Fitting an antibody Fv to a DUF551 domain from Coprococcus

The chosen site on this DUF551 domain-containing protein from Coprococcus posed a mixed chemical problem. Aromatic and small nonpolar side chains lay beside a loop rich in acids and glutamine, so a binder had to cover a greasy patch while satisfying the polar groups next door. Every structure here was computed and every effect is a model's estimate for the interface, with no experiment to confirm it.

Target: MKSSDTGNSAELIEMLRQDAVEKYKEEHGWIPTADRLPNQREFIESYVRSAYAAEFLATIEGADKATTLYYSQTGVWFDEQGEPYKVVAWMPLPERYKG

Starting Fv: VH: EVQLQQSGAELVKPGASVKLSCTASGFTYTSYTTHWVKQRPEQGLEWIGRIDSKNGKTKYDPKFQGKATITADTSSNSAYLQLSSLTSEDTAVYYCSRIRKLIPMAYWGQGTLVTVSA VL: DIQMTQSPSSLSASLGGKVTITCKASQDVYDFLAWYQHKPGKGPRLLIHYTNILEPGIPSRFSGSGSGRDYSFSISNLEPEDIATYYCLQTFSGSTFGGGTKLEIK

The two are predicted to dock like this:
Amino acid sequence: MKSSDTGNSAELIEMLRQDAVEKYKEEHGWIPTADRLPNQREFIESYVRSAYAAEFLATIEGADKATTLYYSQTGVWFDEQGEPYKVVAWMPLPERYKG
Amino acid sequence: EVQLQQSGAELVKPGASVKLSCTASGFTYTSYTTHWVKQRPEQGLEWIGRIDSKNGKTKYDPKFQGKATITADTSSNSAYLQLSSLTSEDTAVYYCSRIRKLIPMAYWGQGTLVTVSA
Amino acid sequence: DIQMTQSPSSLSASLGGKVTITCKASQDVYDFLAWYQHKPGKGPRLLIHYTNILEPGIPSRFSGSGSGRDYSFSISNLEPEDIATYYCLQTFSGSTFGGGTKLEIK
């Protein structure tokens, strides 16, 4: 009877759980703001001239649904009414439907 | 081309309430947030609060919590400011303002004078 | 709760001259800073938003700059129509006006 098997099993289960979370993130394309914010290339590629800001999909803290928000050069997420928000995750907008 | 028309001047007694209106005309489908601003005689502008008429959510400067209530009626394209328990400190011109896509307080009404006098 | 300190409270300047008005925020407002002109009997007029973006129809002699907590607004080549009170406004957290600057032209 090996006394370390239970400890190794719990550690293995946690590693598998972490792997599943990472694969889910990759499959859905969401980037937690705690992990990273948009870089300069992503900002430029998503830039909206009329807003003087980039535009991304965003999950607002506490919101039930994702939305689109602007992302300023100063790192502020804001909506089409100019209201700033706390964002917990973001991703690039998908390409438009091309039929 | 968005124009904001405010209700007429009010002369009211201390302790009463008053409800001011602000009606937008012109192109407003991207402008659904209305702000209210106070200016006492010989004083600067003070932000009171705002309403998002799409979802009814409000936000107030802490100084006006309990004093001011902002509402909206999307069918008439109107917003309202109700002031309660009026005192002489409430004598002021009150402005409404609407956003222009991404730009808060881009359109302004002409102002409504409220005078609180015994 | 963000406070805005606007300086000076009043100004007197000559036609064709230049004036500069400053606003200091109690905390970073991340360039969410606008400038307004206000004349008696009318609603305020937006001149500049997002620190330095001029509104359509506003002459280029109006300008804005700044970052963080410190923002400036300038009018060059002063004209008689520029007689007014000017306000900064932060919109990062709620909204807060500066105390205003009365501009006279002699």
């Amino acid at each position: 009877m090996k006394s370390s098997d239970t400890g190794n099993s719990a550690e293995l289960i946690e590693m598998l759980r972490q792997d599943a979370v990472e694969k889910y993130k990759e499959e859905h394309g969401w980037i937690p703001t705690a992990d990273r914010l948009p870089n300069q290339r992503e900002f430029i590629e998503s830039y909206v001239r009329s807003a003087y800001a980039a535009e991304f999909l965003a999950t607002i803290e506490g919101a039930d649904k994702a939305t689109t928000l602007y992302y300023s050069q100063t790192g502020v997420w804001f909506d089409e009414q100019g209201e700033p928000y706390k964002v917990v995750a973001w991703m690039p907008l998908p390409e438009r439907y091309k039929g | 081309e968005v124009q904001l028309q405010q209700s007429g001047a009010e002369l009211v007694k201390p302790g009463a309430s008053v409800k001011l209106s602000c009606t937008a005309s012109g192109f407003t489908y991207t402008s659904y947030t209305t702000h209210w601003v106070k200016q006492r005689p010989e004083q600067g502008l003070e932000w009171i609060g705002r309403i998002d008429s799409k979802n009814g959510k409000t936000k107030y400067d802490p100084k006006f919590q309990g004093k001011a209530t902002i509402t909206a009626d999307t069918s008439s394209n109107s917003a309202y400011l109700q002031l309660s328990s009026l005192t002489s400190e409430d004598t002021a011109v009150y402005y409404c303002s609407r956003i222009r896509k991404l730009i808060p307080m881009a359109y302004w009404g002409q102002g409504t004078l409220v005078t609180v006098s015994a | 709760d963000i406070q805005m300190t606007q300086s000076p409270s009043s100004l007197s300047a000559s036609l064709g001259g230049k004036v500069t008005i400053t606003c200091k925020a109690s905390q970073d407002v991340y360039d969410f800073l606008a400038w307004y002109q206000h004349k008696p009997g009318k609603g305020p007029r937006l001149l500049i938003h997002y620190t330095n973006i001029l509104e359509p129809g506003i002459p280029s002699r109006f300008s804005g700059s700044g970052s963080g907590r410190d923002y400036s607004f300038s009018i060059s080549n002063l004209e008689p129509e520029d007689i007014a009170t000017y306000y900064c406004l932060q919109t990062f957290s709620g909204s807060t006006f500066g105390g205003g600057t009365k501009l006279e032209i002699k």

Numbering is sequential along each chain, and binder residues are marked VH or VL. At the start, VH T30, Y32, T33 and I99 surrounded target Q81, while VH R50 and K59 formed salt bridges with target E83. VH L102 lay against target A51, Y70, F78 and E80. VL Y30, F32 and F92 shared target V76. Each trial was compared with the working design, the best found up to then, beginning with this Fv.

The first trial, VH Y32F/L102K, was strongly disfavored by the calculation and gave no reliable pose. Phenylalanine lacks the hydroxyl that VH Y32 could offer target E80, and lysine brought a charge to the largely nonpolar patch at target A51, Y70 and F78. Either swap could have been responsible.

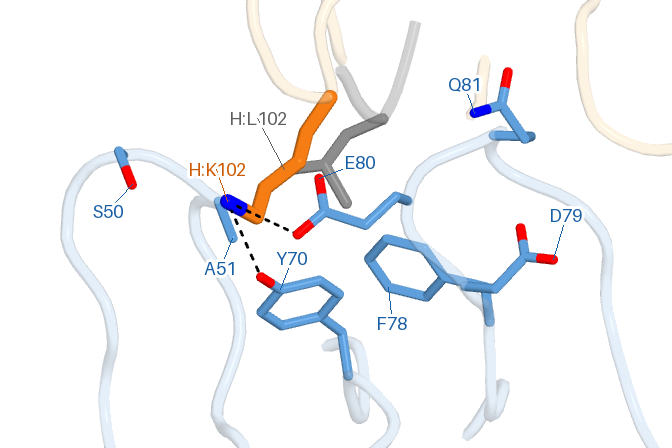
VH L102K near target A51, Y70, F78 and E80, with the old side chain gray, the new one orange and target residues blue. Each close-up shows one of several predicted models, with close polar atoms joined by dashes; the text follows the consensus of the predictions, so the two can differ.

VH T30P with VL F92K came out far behind in the prediction. VH T30 had made a backbone hydrogen bond to target Q81, and VL F92 had covered target V76 and P84. No dependable complex emerged, perhaps because proline constrained the loop or because lysine suited those nonpolar partners poorly.

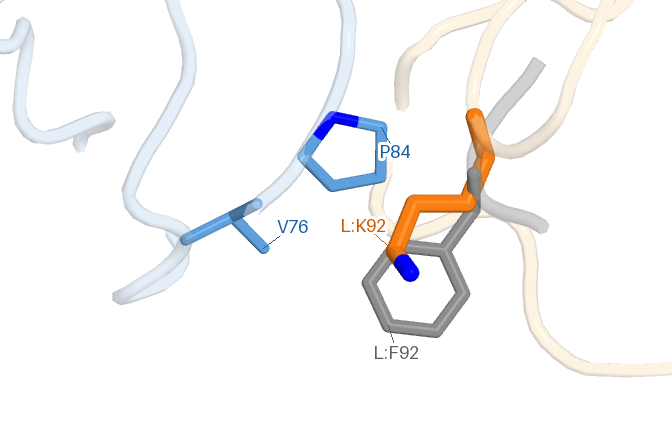
VL F92K beside target V76 and P84.

Combining VH R50E and VL Y30S was heavily disfavored, and the placement became uncertain. Glutamate put a like charge where arginine had paired with target E83, while serine gave up the ring that had rested on target T74 and V76.

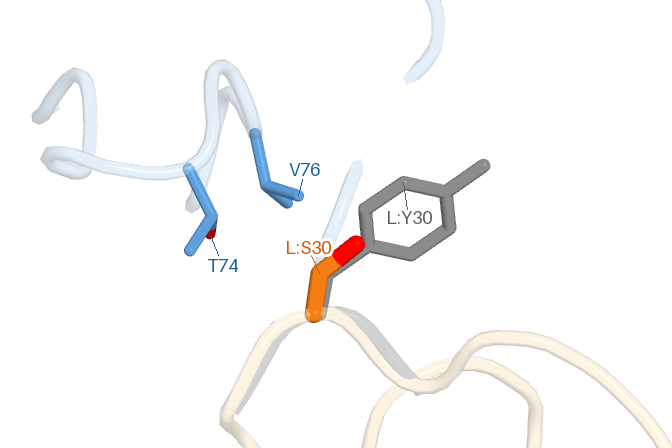
VL Y30S near target T74 and V76, overlaid on the earlier pose.

The prediction put VH Y32T and VL Y30N far behind, with no trustworthy arrangement. Both swaps shortened a tyrosine, one lying on target E80 and Q81, the other on target T74 and V76. Small polar groups probably could not replace that much surface.

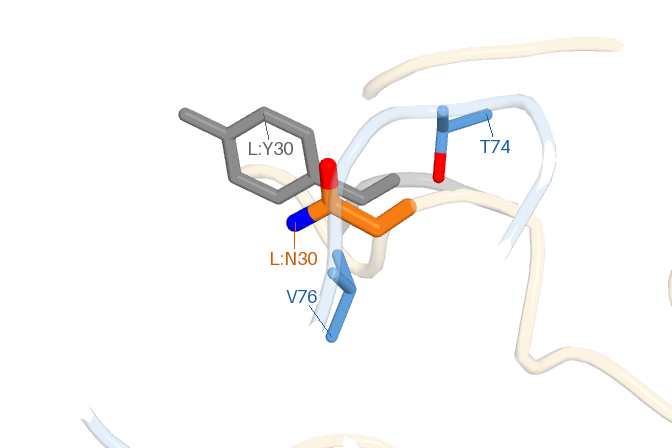
VL Y30N with target T74 and V76.

The calculation strongly disfavored VH R50H with VL F92V, leaving the binding geometry unresolved. Histidine is shorter than arginine and mostly neutral, a doubtful partner for target E83. Valine stayed hydrophobic but may have been too small to span target V76 and P84.

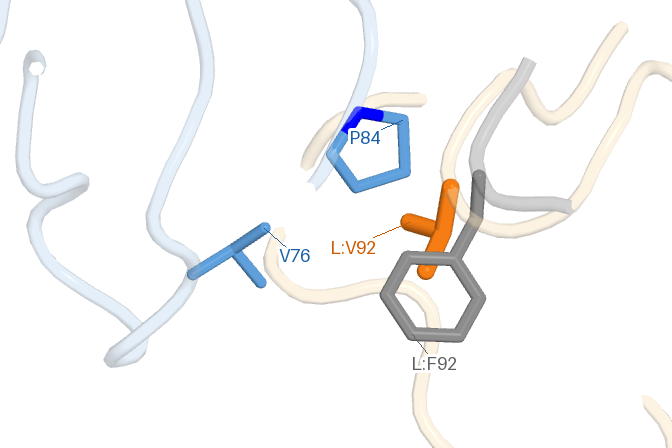
VL F92V next to target V76 and P84.

VH Y32D/L102G also fell far behind in the prediction and yielded no credible pose. Aspartate placed an acid where tyrosine had bonded to target E80, and glycine removed the side chain covering target A51, Y70 and F78. Repulsion and lost packing were both plausible causes.

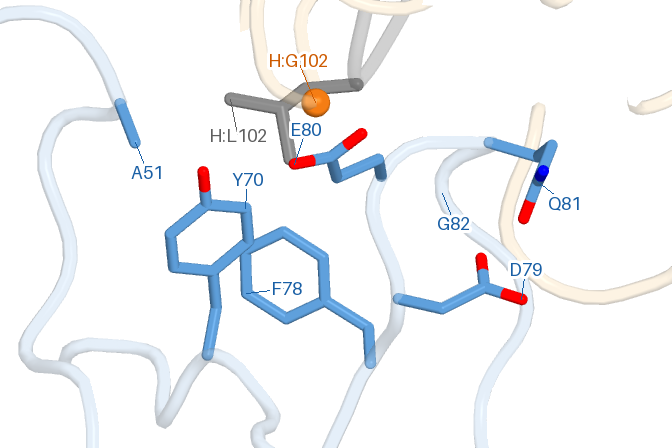
VH L102G among target A51, Y70, F78 and E80.

VL Y30V/D31R was disfavored by a wide margin. Both original residues had touched target T74, with the tyrosine also reaching target V76. The swaps shrank one side chain and lengthened the other while reversing its charge, but without a settled pose their effects could not be traced.

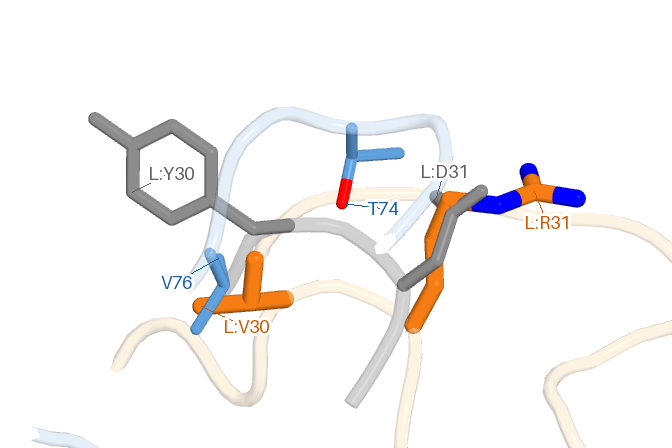
VL Y30V/D31R beside target T74 and V76.

VH T33N with VL Y50N came out about level in the prediction. VH N33 kept the backbone hydrogen bond and packing with target Q81 but dropped a second hydrogen bond, while VH S31 gained a backbone bond to that glutamine. VL N50 lost the tyrosine's bond to target T74 and only grazed target Y52, and VL F32 left target S72. The new bond may have offset these losses. The starting Fv remained the working design.

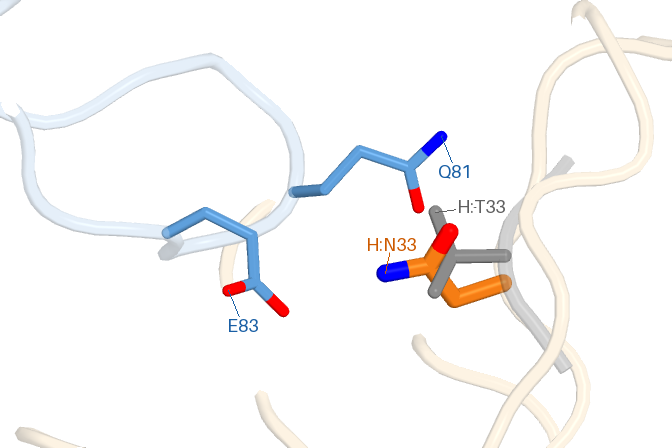
VH T33N near target Q81 and E83.

The pairing of VH R50K and VL F32Y was strongly disfavored, with no convincing pose. Lysine kept the charge facing target E83 but lacked arginine's broad hydrogen-bonding head. Tyrosine added a hydroxyl to a ring seated on target S72, V76 and F78. At least one of these conservative swaps apparently upset a close fit.

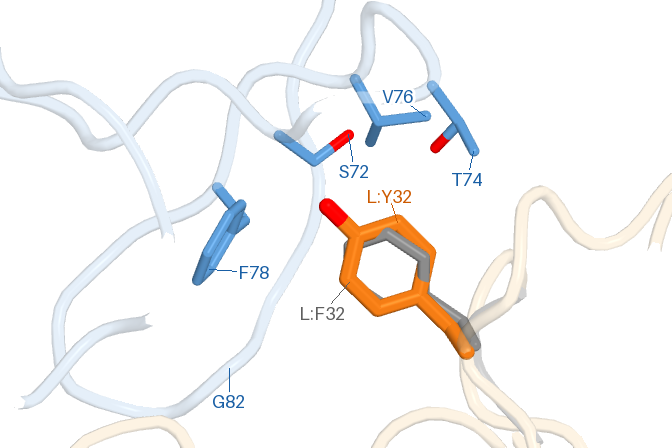
VL F32Y near target S72, V76 and F78, superimposed on the earlier pose.

VH L102I/I103T came out ahead in the prediction and became the working design. VH I102 kept leucine's contacts with target A51, Y70, F78 and E80, including the backbone-to-backbone hydrogen bond with E80. VH 103 had no steady target contact before or after, and VL F32 lost its packing on target S72. The contacts did not explain the gain, though branching nearer the backbone might have steadied the loop.

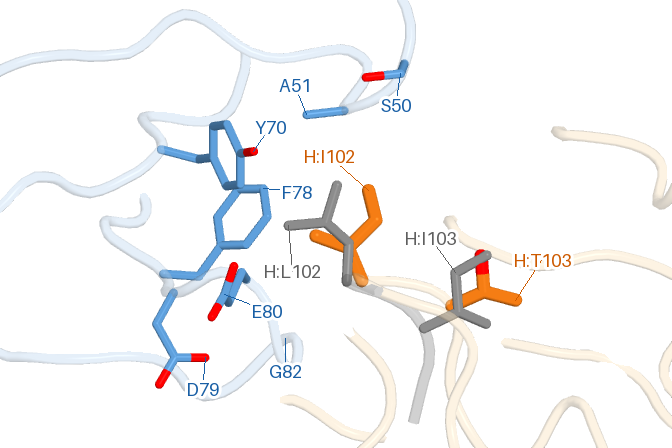
VH L102I/I103T with target A51, Y70, F78 and E80.

Adding VH I102P and VL T91G was sharply disfavored by the calculation. Proline, which has no backbone NH to donate, lost the bond to target E80 and also the packing on target Y70. The hydrogen bonds from VH T30 and Y32 to target E80 and Q81 disappeared, although VH K101 gained packing and a salt bridge with E80. VL 91 went from brushing target P84 to brushing target G82.

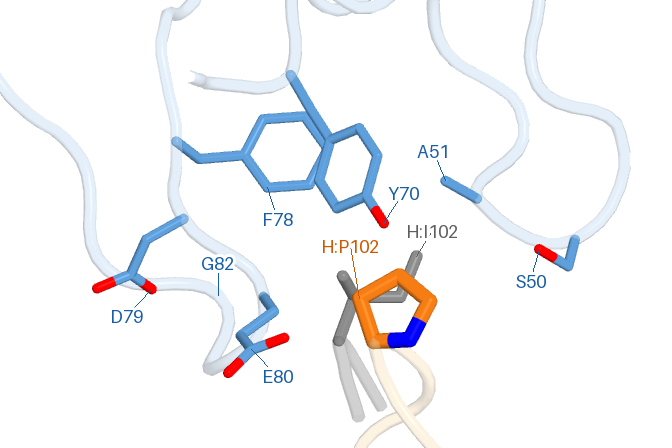
VH I102P beside target A51, Y70, F78 and E80.

With VL G94S as its partner, VH I102P came out behind. This time proline retained all the packing and VL F32 regained target S72, while VL 94 still made no steady contact. The same hydrogen bonds vanished and the same salt bridge formed, suggesting that the ion pair could not make up for them.

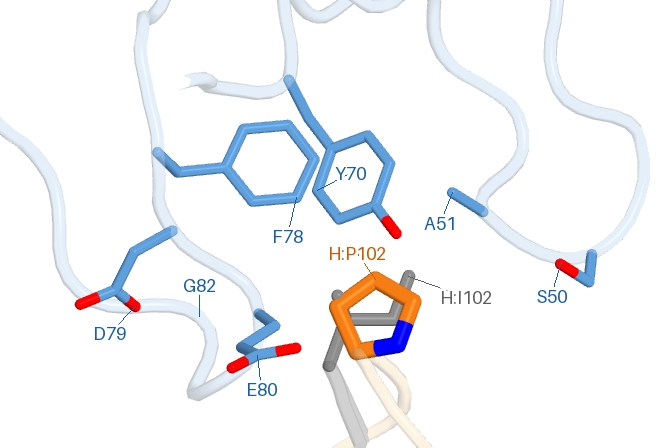
VH I102P among target A51, Y70, F78 and E80.

VH K59Y/I99L landed far behind in the prediction, without a dependable pose. Tyrosine could not reproduce the lysine's salt bridge to target E83, and leucine shifted the branch point of a side chain resting on target Q81. Neither swap could be blamed separately.

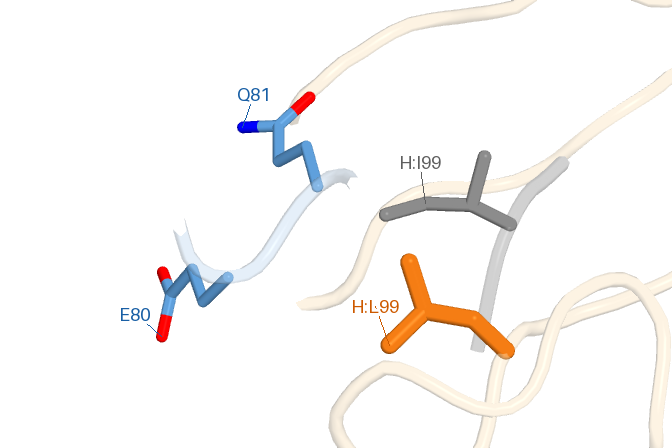
VH I99L next to target E80 and Q81.

The calculation favored VH I102V with VL D31N, and both swaps entered the working design. Valine held all of isoleucine's contacts, including the backbone bond to target E80, and VL N31 still lay on target T74. VL F32 recovered target S72, and framework residue VL H49 began packing on target Y52. A smaller side chain may have let the Fv settle closer, or removing a negative charge may have helped near this acidic site.

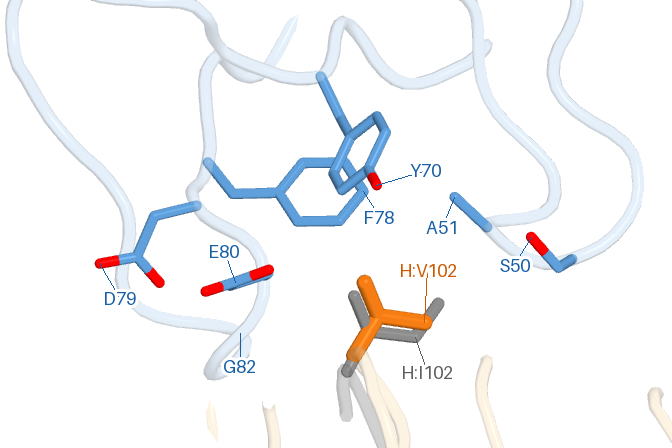
VH I102V with target A51, Y70, F78 and E80.

VH V102P with VL L33T was disfavored. Proline preserved the packing but lost the backbone bond to target E80, and the bonds from VH T30 and Y32 again gave way as VH K101 paired with E80. VL 33 had no steady target contact in either form, so proline seemed the likelier cause.

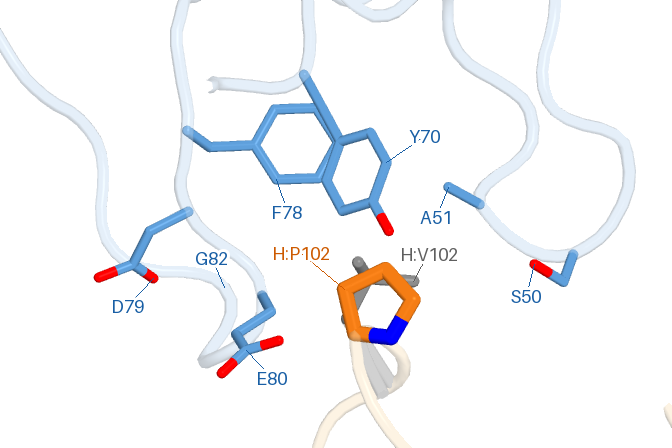
VH V102P near target A51, Y70, F78 and E80.

The prediction placed VH V102P with VL T91G far behind. The same hydrogen bonds were traded for the salt bridge, and VL 91 skimmed target G82 before and after. Both proline variants carrying VL T91G fared worse than those with other partners, hinting that the threonine supported its own loop. The contacts did not account for the extra cost.

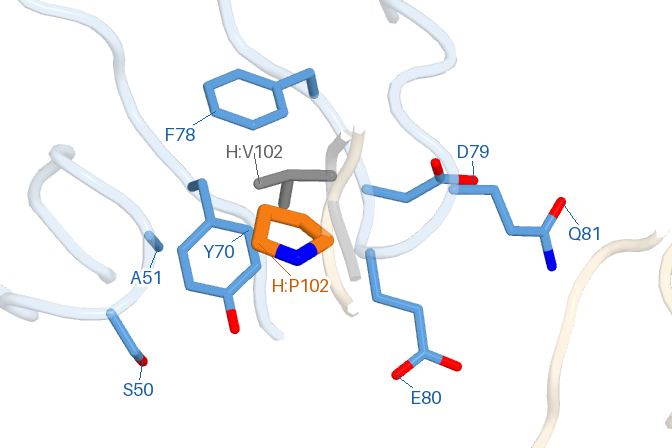
VH V102P beside target Y70, F78, E80 and Q81.

VL Y30I/F32I was heavily disfavored, and no reliable complex was modelled. VL Y30 had covered target V76 and made a backbone bond to target T74, while VL F32 had spanned target S72, V76 and F78. Isoleucine kept both positions hydrophobic but probably lacked the reach and flat face of a ring.

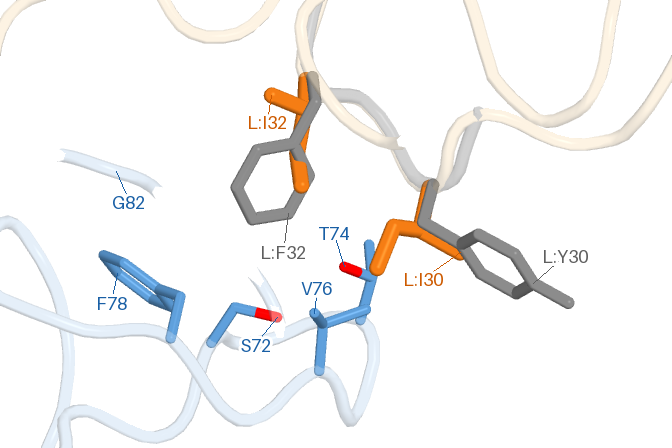
VL Y30I/F32I near target S72, T74, V76 and F78, placed on the earlier pose.

VH K101G with VL Y30L came out far behind, its placement uncertain. Glycine removed a lysine that had hydrogen-bonded to target S50 and Y70 and leaned on the latter's ring, and it may also have loosened the loop. Leucine replaced the aromatic cover on target V76.

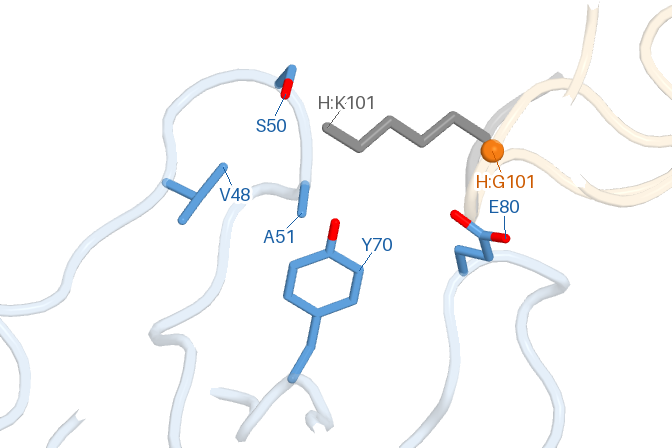
VH K101G near target S50 and Y70, overlaid on the earlier pose.

The best design overall carried VH L102V/I103T and VL D31N. It came out far ahead of the start in the prediction, although its modelled interface was only moderately confident.

Final Fv: VH: EVQLQQSGAELVKPGASVKLSCTASGFTYTSYTTHWVKQRPEQGLEWIGRIDSKNGKTKYDPKFQGKATITADTSSNSAYLQLSSLTSEDTAVYYCSRIRKVTPMAYWGQGTLVTVSA VL: DIQMTQSPSSLSASLGGKVTITCKASQDVYNFLAWYQHKPGKGPRLLIHYTNILEPGIPSRFSGSGSGRDYSFSISNLEPEDIATYYCLQTFSGSTFGGGTKLEIK

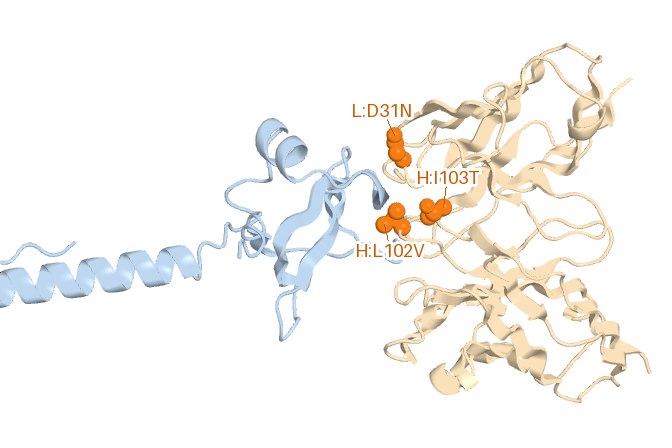
The final complex, with the target pale blue, the binder pale orange and side chains that differ from the start shown as orange spheres.

For this target, the predictions favored a compact, branched hydrophobic residue at VH 102, covering target A51, Y70 and F78 with its backbone free to bond to target E80. They favored keeping VH T30, Y32 and I99 around target Q81, arginine at VH 50 for target E83, and lysine at VH 101 for target S50 and Y70. On VL, they favored aromatic rings at 30, 32 and 92 around target V76. Neutral asparagine at VL 31 and threonine at VH 103 belonged to the favored pairs, while asparagines at VH 33 and VL 50 were tolerated together.

The patterns to avoid, by the same calculations, were proline, glycine or lysine at VH 102, acids facing target E80 or E83, and smaller replacements for those three VL rings. Because every trial combined two swaps, these preferences remain inferences, best supported where a pattern recurred, as with proline at VH 102 and the loss of tyrosine at VL 30.